# Fitting a helical minibinder to RecX

How do you grip a surface where greasy side chains lie among charged ones? This largely helical site on the regulatory protein RecX, from unclassified Candidatus Saccharibacteria, mixes leucines and tyrosines with many arginines, some lysines and a few aspartates. A partner has to cover the nonpolar parts while leaving each polar group either in water or beside a suitable neighbour.

The target sequence: MKISSIKQQVKRQDRYSIYVDEKYAFSLSESELLNLGLKIGQEFSKEELEELKQTAVLDKAYDRALNLIARRLRSEWEIREYLKRKDYTPALIDTIVNKLSIRGYVDDAKFAEAWVRNRRLLKPTARRRLVQELRAKRVPNEIIDQVLVADETDELQVLRVLVEKKKSRYPDKLKFMQYLARQGYNYDDIKAVLEELKNH

The starting binder, 83 residues long: MKEYLKKVLKENKEAAKKVTSEEEGLELLLRISQEMAYALDQMEEEAGKDKDKLKDIKKARKKNSKAYKEVFKLRDKVREENQ

Folding the sequences together gives this model.
């Protein structure tokens, strides 16, 4: 068996399709193609071809996980669920996640820290809501607790920002307080901030 | 958005002063790319149904994700060379 052509993919220009005896065999990232040193005309046994195909499966799974992370940081659970939906075996998923973790690309503490920081700044989000969101991402509770203990954000100031943004839409004080409670703030904080509005 | 951008720019400027290696510099660039991704997500939410703005945001997100991958690979290579 020999490599008959190596063709750059149209939609994924960092990937190459490998043809063996004029038939598509597998694809590789540019990095793995260079690492393996594959050349047109290179000959190999049936066993060597099967080893290359297994390497290609691992390479593709790793590249898919990296594409997901490149859009934003992910929790470990999000990566595992993504690869599970791609029908990778549990053993392959473990290999990929361990490799990404060793390299610092999967880290639930880093993920949670970035999540809290960005939710606080971009969309003023209550502490209780942040806990719910991180639990939905299956971040361990001890990590959630550590990140929120380290969070220096003033919860009342986050609430003040929300109150100023929404006060014109809620002329009824009771309905406004109910809205703010649904956003995750406690009633004592809500009362305190609304009293500040009276002194405008 | 404005306050987010001001804060992340200030923090990145301070972090850049502390960079002592190529690996640390590449890690800072990866952090900046993630901050851009969060900002683009917020812009997408604010754009609503504006198709032209959503198209521009999608294009920026694609380019940012590609840059992240390339910087990521460079950082891995630098890290391996230091082993």
């Amino acid at each position: 068996m020999k490599i008959s052509s190596i063709k750059q993919q149209v939609k994924r220009q960092d990937r190459y399709s490998i043809y063996v005896d004029e038939k598509y065999a597998f694809s590789l990232s540019e990095s793995e193609l260079l690492n393996l040193g594959l050349k047109i005309g290179q000959e190999f046994s049936k066993e060597e071809l099967e080893e290359l195909k297994q390497t290609a499966v691992l390479d593709k799974a790793y590249d898919r996980a990296l594409n997901l992370i490149a859009r934003r940081l992910r929790s470990e659970w999000e990566i595992r669920e993504y690869l599970k939906r791609k029908d990778y075996t549990p053993a392959l998923i473990d290999t990929i996640v361990n490799k990404l973790s060793i390299r610092g690309y999967v880290d639930d503490a880093k993920f949670a820290e970035a999540w809290v920081r960005n939710r606080r700044l971009l969309k003023p989000t209550a502490r209780r809501r942040l806990v719910q969101e991180l639990r939905a991402k299956r971040v361990p509770n001890e990590i959630i607790d550590q990140v929120l203990v380290a969070d220096e954000t003033d919860e009342l100031q986050v609430l003040r920002v929300l109150v100023e943004k929404k006060k014109s839409r809620y002329p009824d004080k009771l309905k406004f307080m109910q809205y703010l409670a649904r956003q995750g703030y406690n009633y004592d904080d809500i009362k305190a901030v609304l009293e500040e509005l009276k002194n405008h | 958005m404005k306050e987010y951008l001001k804060k992340v720019l200030k923090e990145n400027k301070e972090a850049a002063k502390k960079v002592t290696s190529e690996e640390e510099g590449l890690e800072l660039l990866l952090r900046i790319s993630q901050e851009m991704a969060y900002a683009l997500d917020q812009m997408e939410e604010e754009a609503g149904k504006d198709k032209d703005k959503l198209k521009d945001i999608k294009k920026a997100r694609k380019k940012n994700s590609k840059a992240y991958k390339e910087v990521f690979k460079l950082r891995d290579k630098v890290r391996e060379e230091n082993q």

Every structure and binding outcome here comes from computational prediction, and none from measurement. Each mutant is compared with the parent, the best design up to that point.

## Y4T and R75K

Problem: Imagine a binder that differs from the parent only by Y4T and R75K. How would its affinity compare?

Solution: Predicted affinity is comparable, so the parent stays. In helix 1, the binder's Tyr4 hydrogen-bonds to the target's Asn118 and rests against its Leu121 and Leu122. Threonine still touches both leucines and bonds to the Leu121 backbone instead. In helix 3, lysine loses the bond from binder Arg75 to the backbone of target Arg103, though binder Arg79 now leans on that residue.

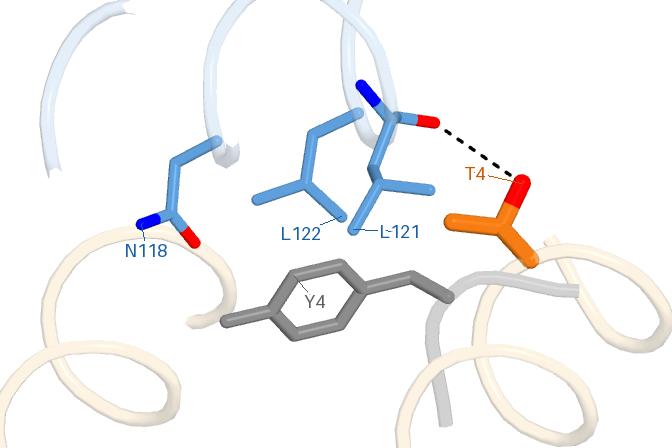
Y4T beside target Asn118, Leu121 and Leu122, with the old side chain gray, the new one orange and target residues blue. Here and below, any dashes link polar atoms that lie close in one sampled model; a bond that most other predictions lack is treated as absent in the text.

## Q34D

Problem: Is Q34D bad news for binding?

Solution: No, the prediction is neutral, and the parent stays. The binder's Gln34, in helix 2, hydrogen-bonds to the target backbone at Ile69 and Leu73. The shorter aspartate keeps only the Leu73 bond, which suggests that the other is dispensable.

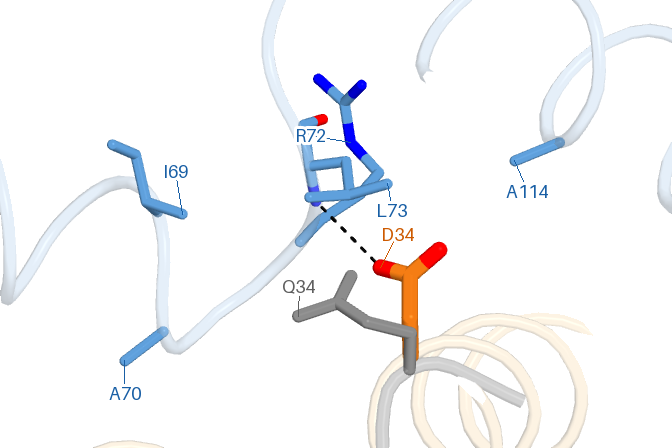
Q34D with target Ile69, Arg72 and Leu73.

## E11V and D76N

Problem: Can you tell how binding shifts, if at all, with E11V and D76N?

Solution: Predicted binding doesn't shift appreciably, and neither change is kept. Valine in helix 1 removes the salt bridge from binder Glu11 to target Arg117. In helix 3, binder Asp76 pairs with target Arg103 and bonds to target Tyr105, whereas asparagine bonds only to the Arg103 backbone. Salt bridges often contribute little when water competes for them, which may explain the tolerance.

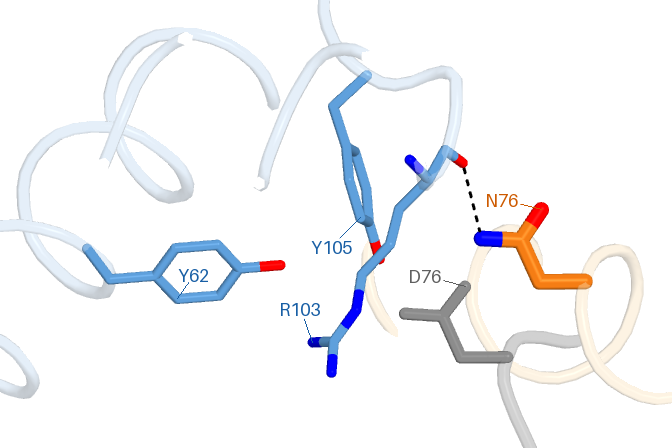
D76N with target Tyr62, Arg103 and Tyr105.

## Y4F and Q34N

Problem: Do Y4F and Q34N raise binding?

Solution: They don't; computed binding is flat, and the parent stays. Phenylalanine lets go of target Asn118 but still covers Leu121 and Leu122. Asparagine, like aspartate before it, holds on to target Leu73 while losing Ile69 and Arg72.

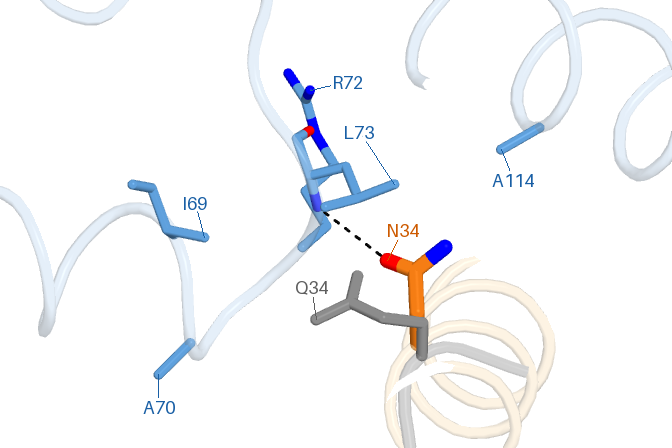
Q34N with target Ile69, Arg72 and Leu73.

## K73L

Problem: Does K73L make a better binder, a worse one or an equivalent one?

Solution: A better binder is predicted, and this mutant becomes the parent. The binder's Lys73, in helix 3, only grazes target Asp14. Leucine settles against the target's Ser31 and Leu66, and binder Leu30 gains contact with target Tyr105. The likely benefit is that an underused charge gives way to a side chain able to cover nonpolar surface.

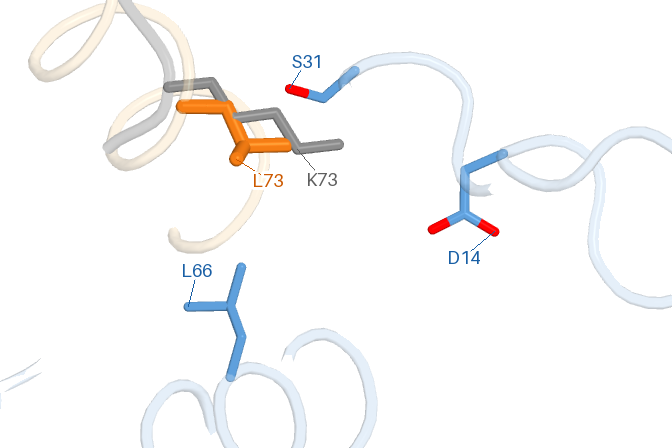
K73L with target Asp14, Ser31 and Leu66.

## L30Y and Q34L

Problem: Imagine the new parent with L30Y and Q34L, both in helix 2. How would its affinity compare?

Solution: Predicted affinity is lower, so both changes are dropped. Tyrosine touches target Tyr105, as binder Leu30 does. Leucine at position 34 still meets target Leu73, but its side chain cannot make glutamine's hydrogen bonds. The binder's own Leu73 also loses target Ser31. Extra bulk, lost bonds or shifted packing could contribute, and this pair cannot tell them apart.

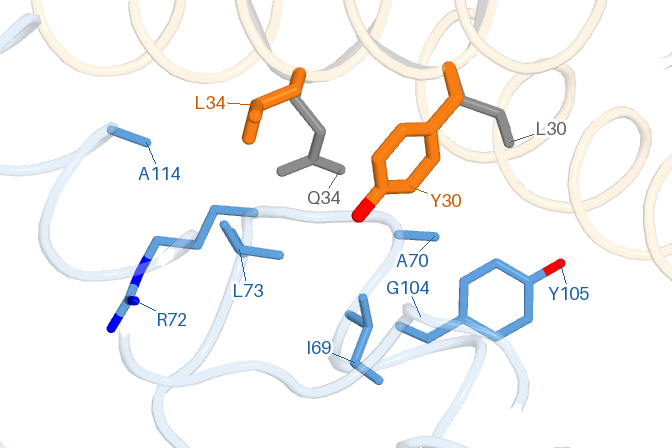
Q34L and L30Y with target Ile69, Arg72, Leu73 and Tyr105.

## Q34N

Problem: Is Q34N on its own bad news for binding?

Solution: No, modelled binding is about the same, and the parent stays. Asparagine again keeps the backbone bond to target Leu73 and gives up the one to Ile69. The binder's Leu30 and Leu73 lose target Tyr105 and Ser31 respectively, so those contacts also appear optional.

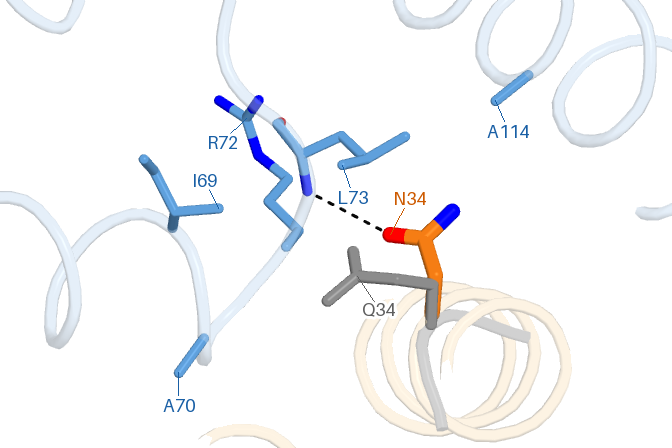
Q34N beside target Ile69, Ala70, Arg72 and Leu73.

## Y4F

Problem: How does binding shift, if at all, with Y4F alone?

Solution: It doesn't shift in the prediction, and the change is not kept. Removing the hydroxyl costs the contact with target Asn118, while the ring stays on Leu121 and Leu122. We can infer that this hydrogen bond adds little.

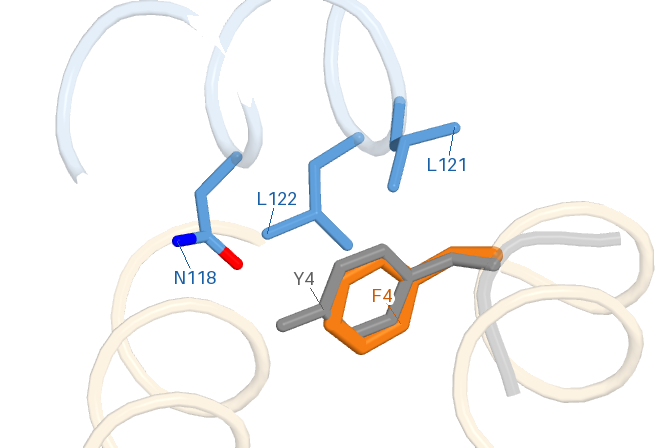
Y4F with target Asn118, Leu121 and Leu122.

## Y4I and K69E

Problem: Do Y4I and K69E raise binding?

Solution: They don't; they lower predicted binding sharply and are discarded. Isoleucine keeps the same target leucines that phenylalanine does. In helix 3, binder Lys69 forms salt bridges with the target's Asp14 and Asp63, bonds to its Asn67 and lies along its Leu66. Glutamate loses all of these, touches target Ala70 and puts a negative charge near Asp14. Charge reversal is a plausible cause, although it is not tested alone.

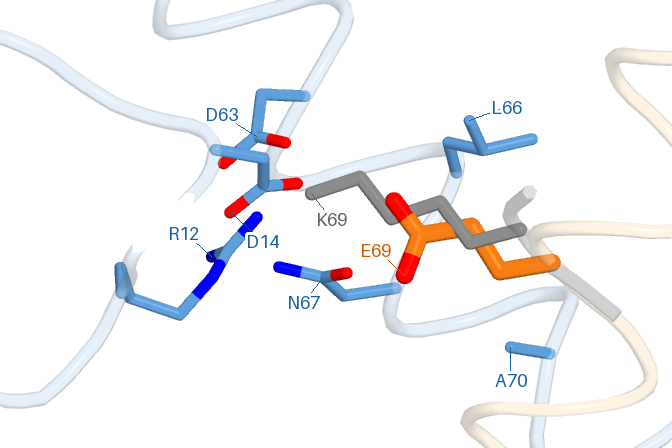
K69E with target Asp14, Asp63, Leu66 and Asn67.

## Y4L and R75K

Problem: With Y4L and R75K, is the binder better, worse or equivalent?

Solution: It is predicted to be equivalent, so the parent stays. Leucine is yet another side chain that can cover target Leu121 and Leu122. Lysine gives up the hydrogen bonds from binder Arg75 to target Arg103 and Tyr105, while binder Arg79 again comes to rest on Arg103, perhaps compensating.

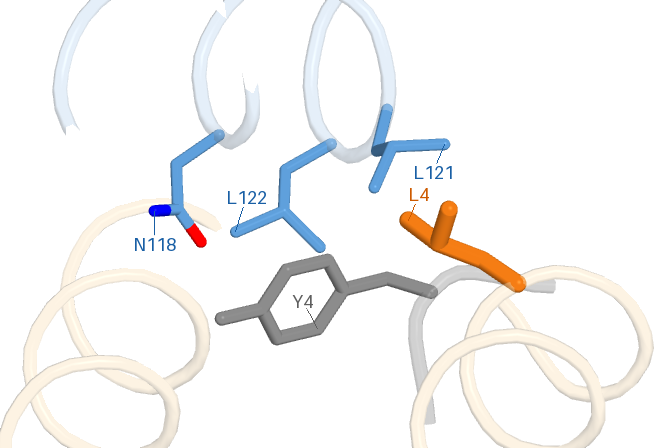
Y4L with target Asn118, Leu121 and Leu122.

## L30F and R61P

Problem: Picture the parent with only L30F and R61P added. How would its affinity compare?

Solution: Expected affinity is far lower, and the mutant is dropped. In the parent, Leu30 touches target Tyr105 and Arg61 touches target Arg71. The mutant cannot be placed reliably on the target, so there are no new contacts to read. Proline lacks a backbone amide hydrogen and may disrupt helix 3, though the larger phenylalanine could also matter.

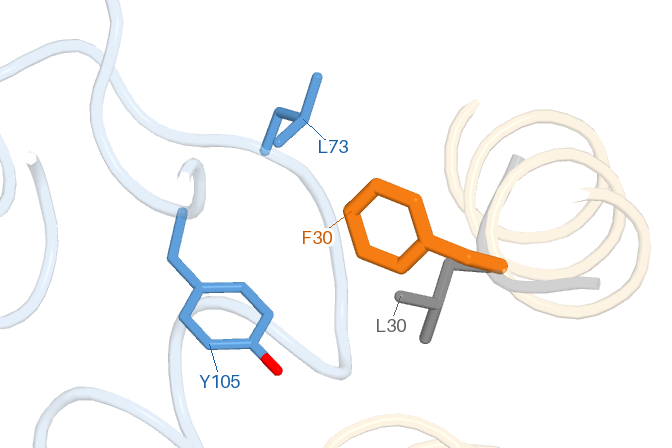
L30F with target Leu73 and Tyr105.

## R61Q and E70K

Problem: Are R61Q and E70K, both in helix 3, bad news for binding?

Solution: No, good news: predicted binding rises, and both join the parent. Glutamine keeps the contact with target Arg71 without the like charge of binder Arg61, and the binder's Asp41 and Glu44 now form salt bridges to Arg71. Relief of repulsion is a reasonable reading. Binder position 70 has no stable target contact before or after, but an indirect contribution remains possible.

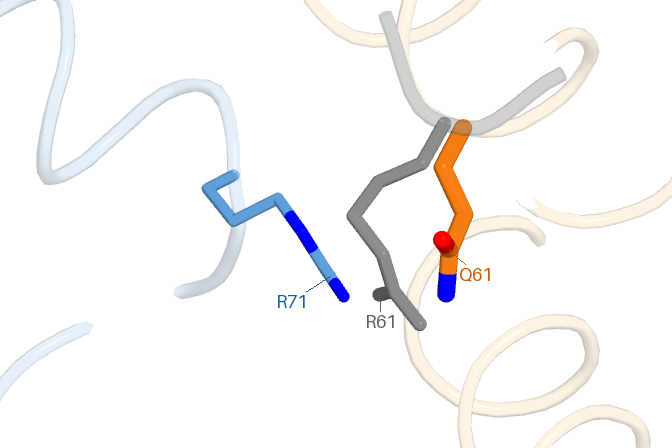
R61Q with target Arg71.

## Y68M and F72Y

Problem: Can you tell how binding shifts, if at all, with Y68M and F72Y?

Solution: Computed binding shifts upward, and both helix 3 changes are carried forward. Binder Tyr68 covers target Ile69 and Ala70, whereas methionine touches only Ala70. Binder Phe72 meets target Leu66 and Tyr105; tyrosine keeps both, adds Ile69 and Ala70, and gains a backbone hydrogen bond with Tyr105. The two changes may cooperate, with the slimmer methionine making room for the ring. The predicted gain comes even though binder Gln34 loses its bonds to the target backbone.

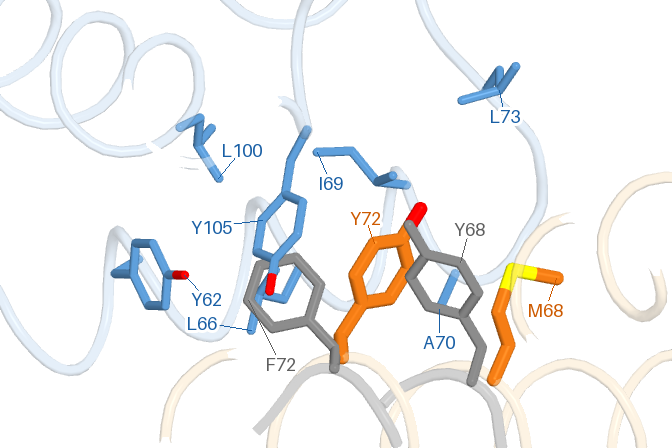
F72Y and Y68M with target Leu66, Ile69, Ala70 and Tyr105.

## E35L and E46L

Problem: Do E35L and E46L, both in helix 2, raise binding?

Solution: They don't; modelled binding falls steeply, and the parent stays. Binder Glu35 forms a salt bridge with target Arg117, while leucine only brushes the target's Asn118 and Leu121. Binder Glu46 grazes target Lys165, and its replacement makes no lasting contact. Binder Tyr4 also loses its bond to Asn118 and its hold on target Leu122. Removing two acids near a basic surface may unsettle this whole side of the interface.

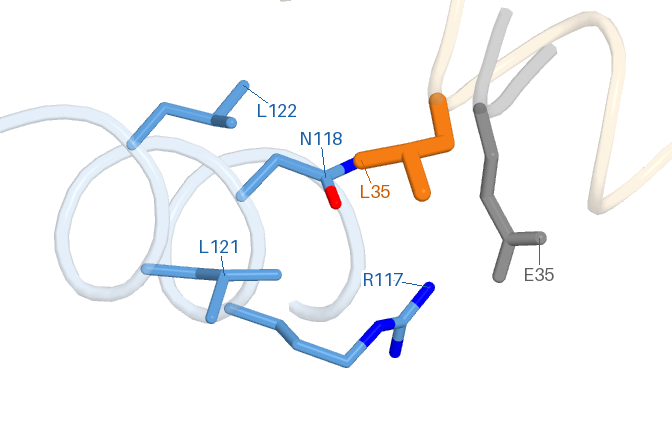
E35L with target Arg117, Asn118, Leu121 and Leu122.

## E46A

Problem: Does E46A give a better, worse or equivalent binder?

Solution: An equivalent one is predicted, and the parent stays. Alanine loses the faint contact with target Lys165 at no evident cost. The acid at binder position 46 thus seems unnecessary. That casts suspicion on E35L in the previous mutant, although leucine at 46 could behave differently from alanine.

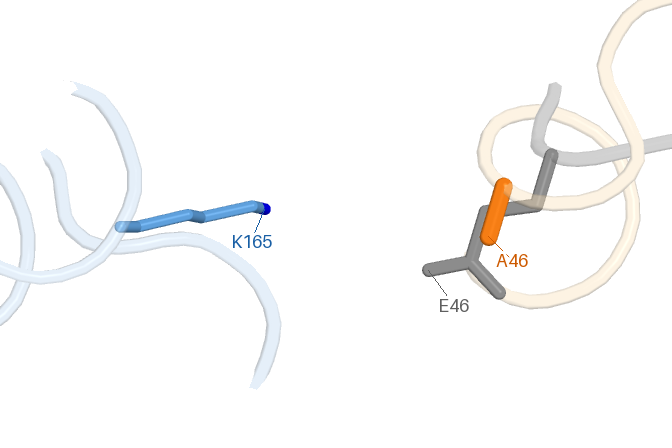
E46A with target Lys165.

## A39I and E80Q

Problem: Imagine adding only A39I and E80Q to the parent. How would affinity compare?

Solution: Predicted affinity is roughly unchanged, so neither is kept. Isoleucine in helix 2 skims target Leu122, just as alanine does. Near the end of helix 3, binder Glu80 pairs with target Arg103, whereas glutamine hydrogen-bonds to target Ser31, apparently an even trade.

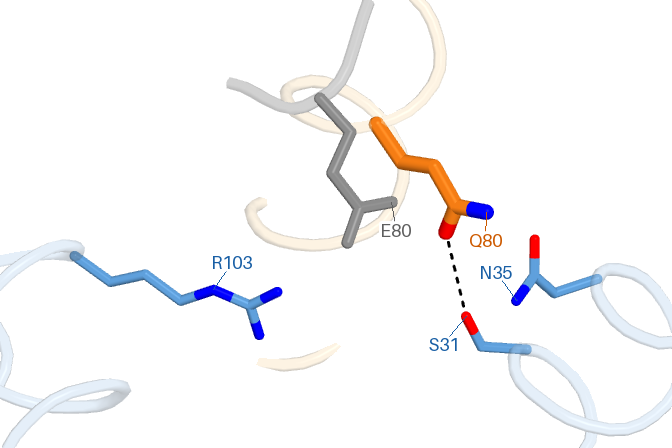
E80Q with target Ser31, Asn35 and Arg103.

## Q34R and Y72M

Problem: Are Q34R and Y72M bad news for binding?

Solution: No, the computed result is neutral, and the parent stays. Arginine rests on target Leu73 as glutamine does. Methionine keeps the contacts of binder Tyr72 with target Ile69, Ala70 and Tyr105, including the backbone hydrogen bond. It loses target Leu66, which the binder's Leu73 picks up. An aromatic ring therefore seems optional here.

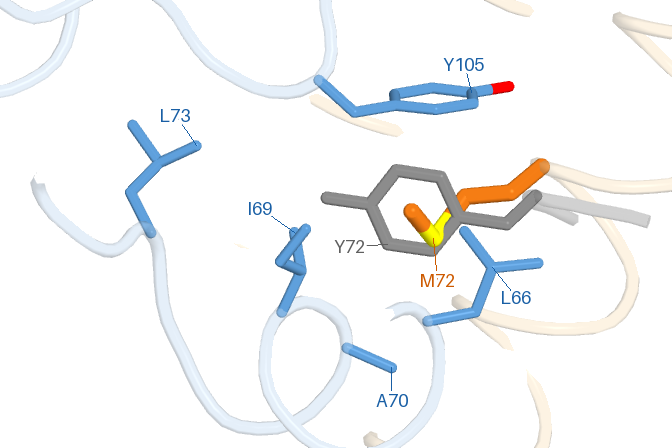
Y72M with target Leu66, Ile69, Ala70 and Tyr105.

## What RecX wants from a binder

The best design carries K73L, R61Q, E70K, Y68M and F72Y. It is predicted to bind far better than the start, with a confidently modelled interface.

Its sequence: MKEYLKKVLKENKEAAKKVTSEEEGLELLLRISQEMAYALDQMEEEAGKDKDKLKDIKKAQKKNSKAMKKVYLLRDKVREENQ

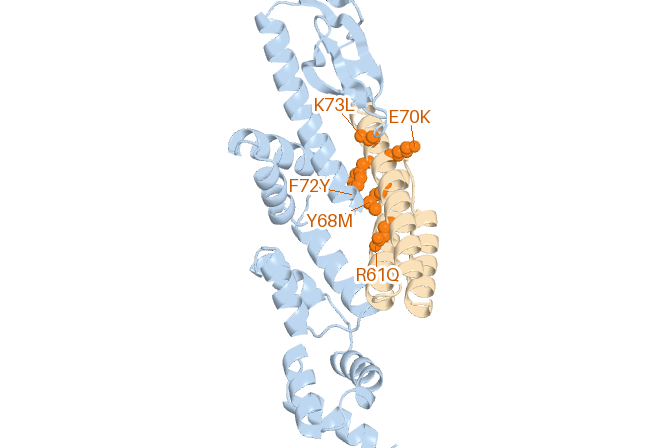
The final complex, with the target pale blue, the binder pale orange and side chains that differ from the start as orange spheres.

The predictions favor a helix 3 that lays large, mostly nonpolar side chains over the target's Leu66, Ile69, Ala70 and Tyr105. Binder Met68 with Tyr72 suits this patch. Leucine at binder position 73 is the only change predicted to help on its own, although it makes no steady target contact in the final model.

Around that patch, they favor complementary charge: binder Lys69 facing target Asp14 and Asp63, binder Glu35 facing target Arg117, and a neutral residue at binder position 61, with binder Asp41 meeting target Arg71. These preferences are inferred from paired changes, so they are less certain.

Other binder positions are more forgiving. Position 4 accepts several side chains that cover target Leu121 and Leu122, position 34 accepts various polar ones, and the changes tried at 11, 39, 75, 76 and 80 have little predicted effect. The predictions argue against combinations that put an acid at 69, place proline within helix 3, replace both acids at 35 and 46 with leucine, or pair Tyr30 with Leu34.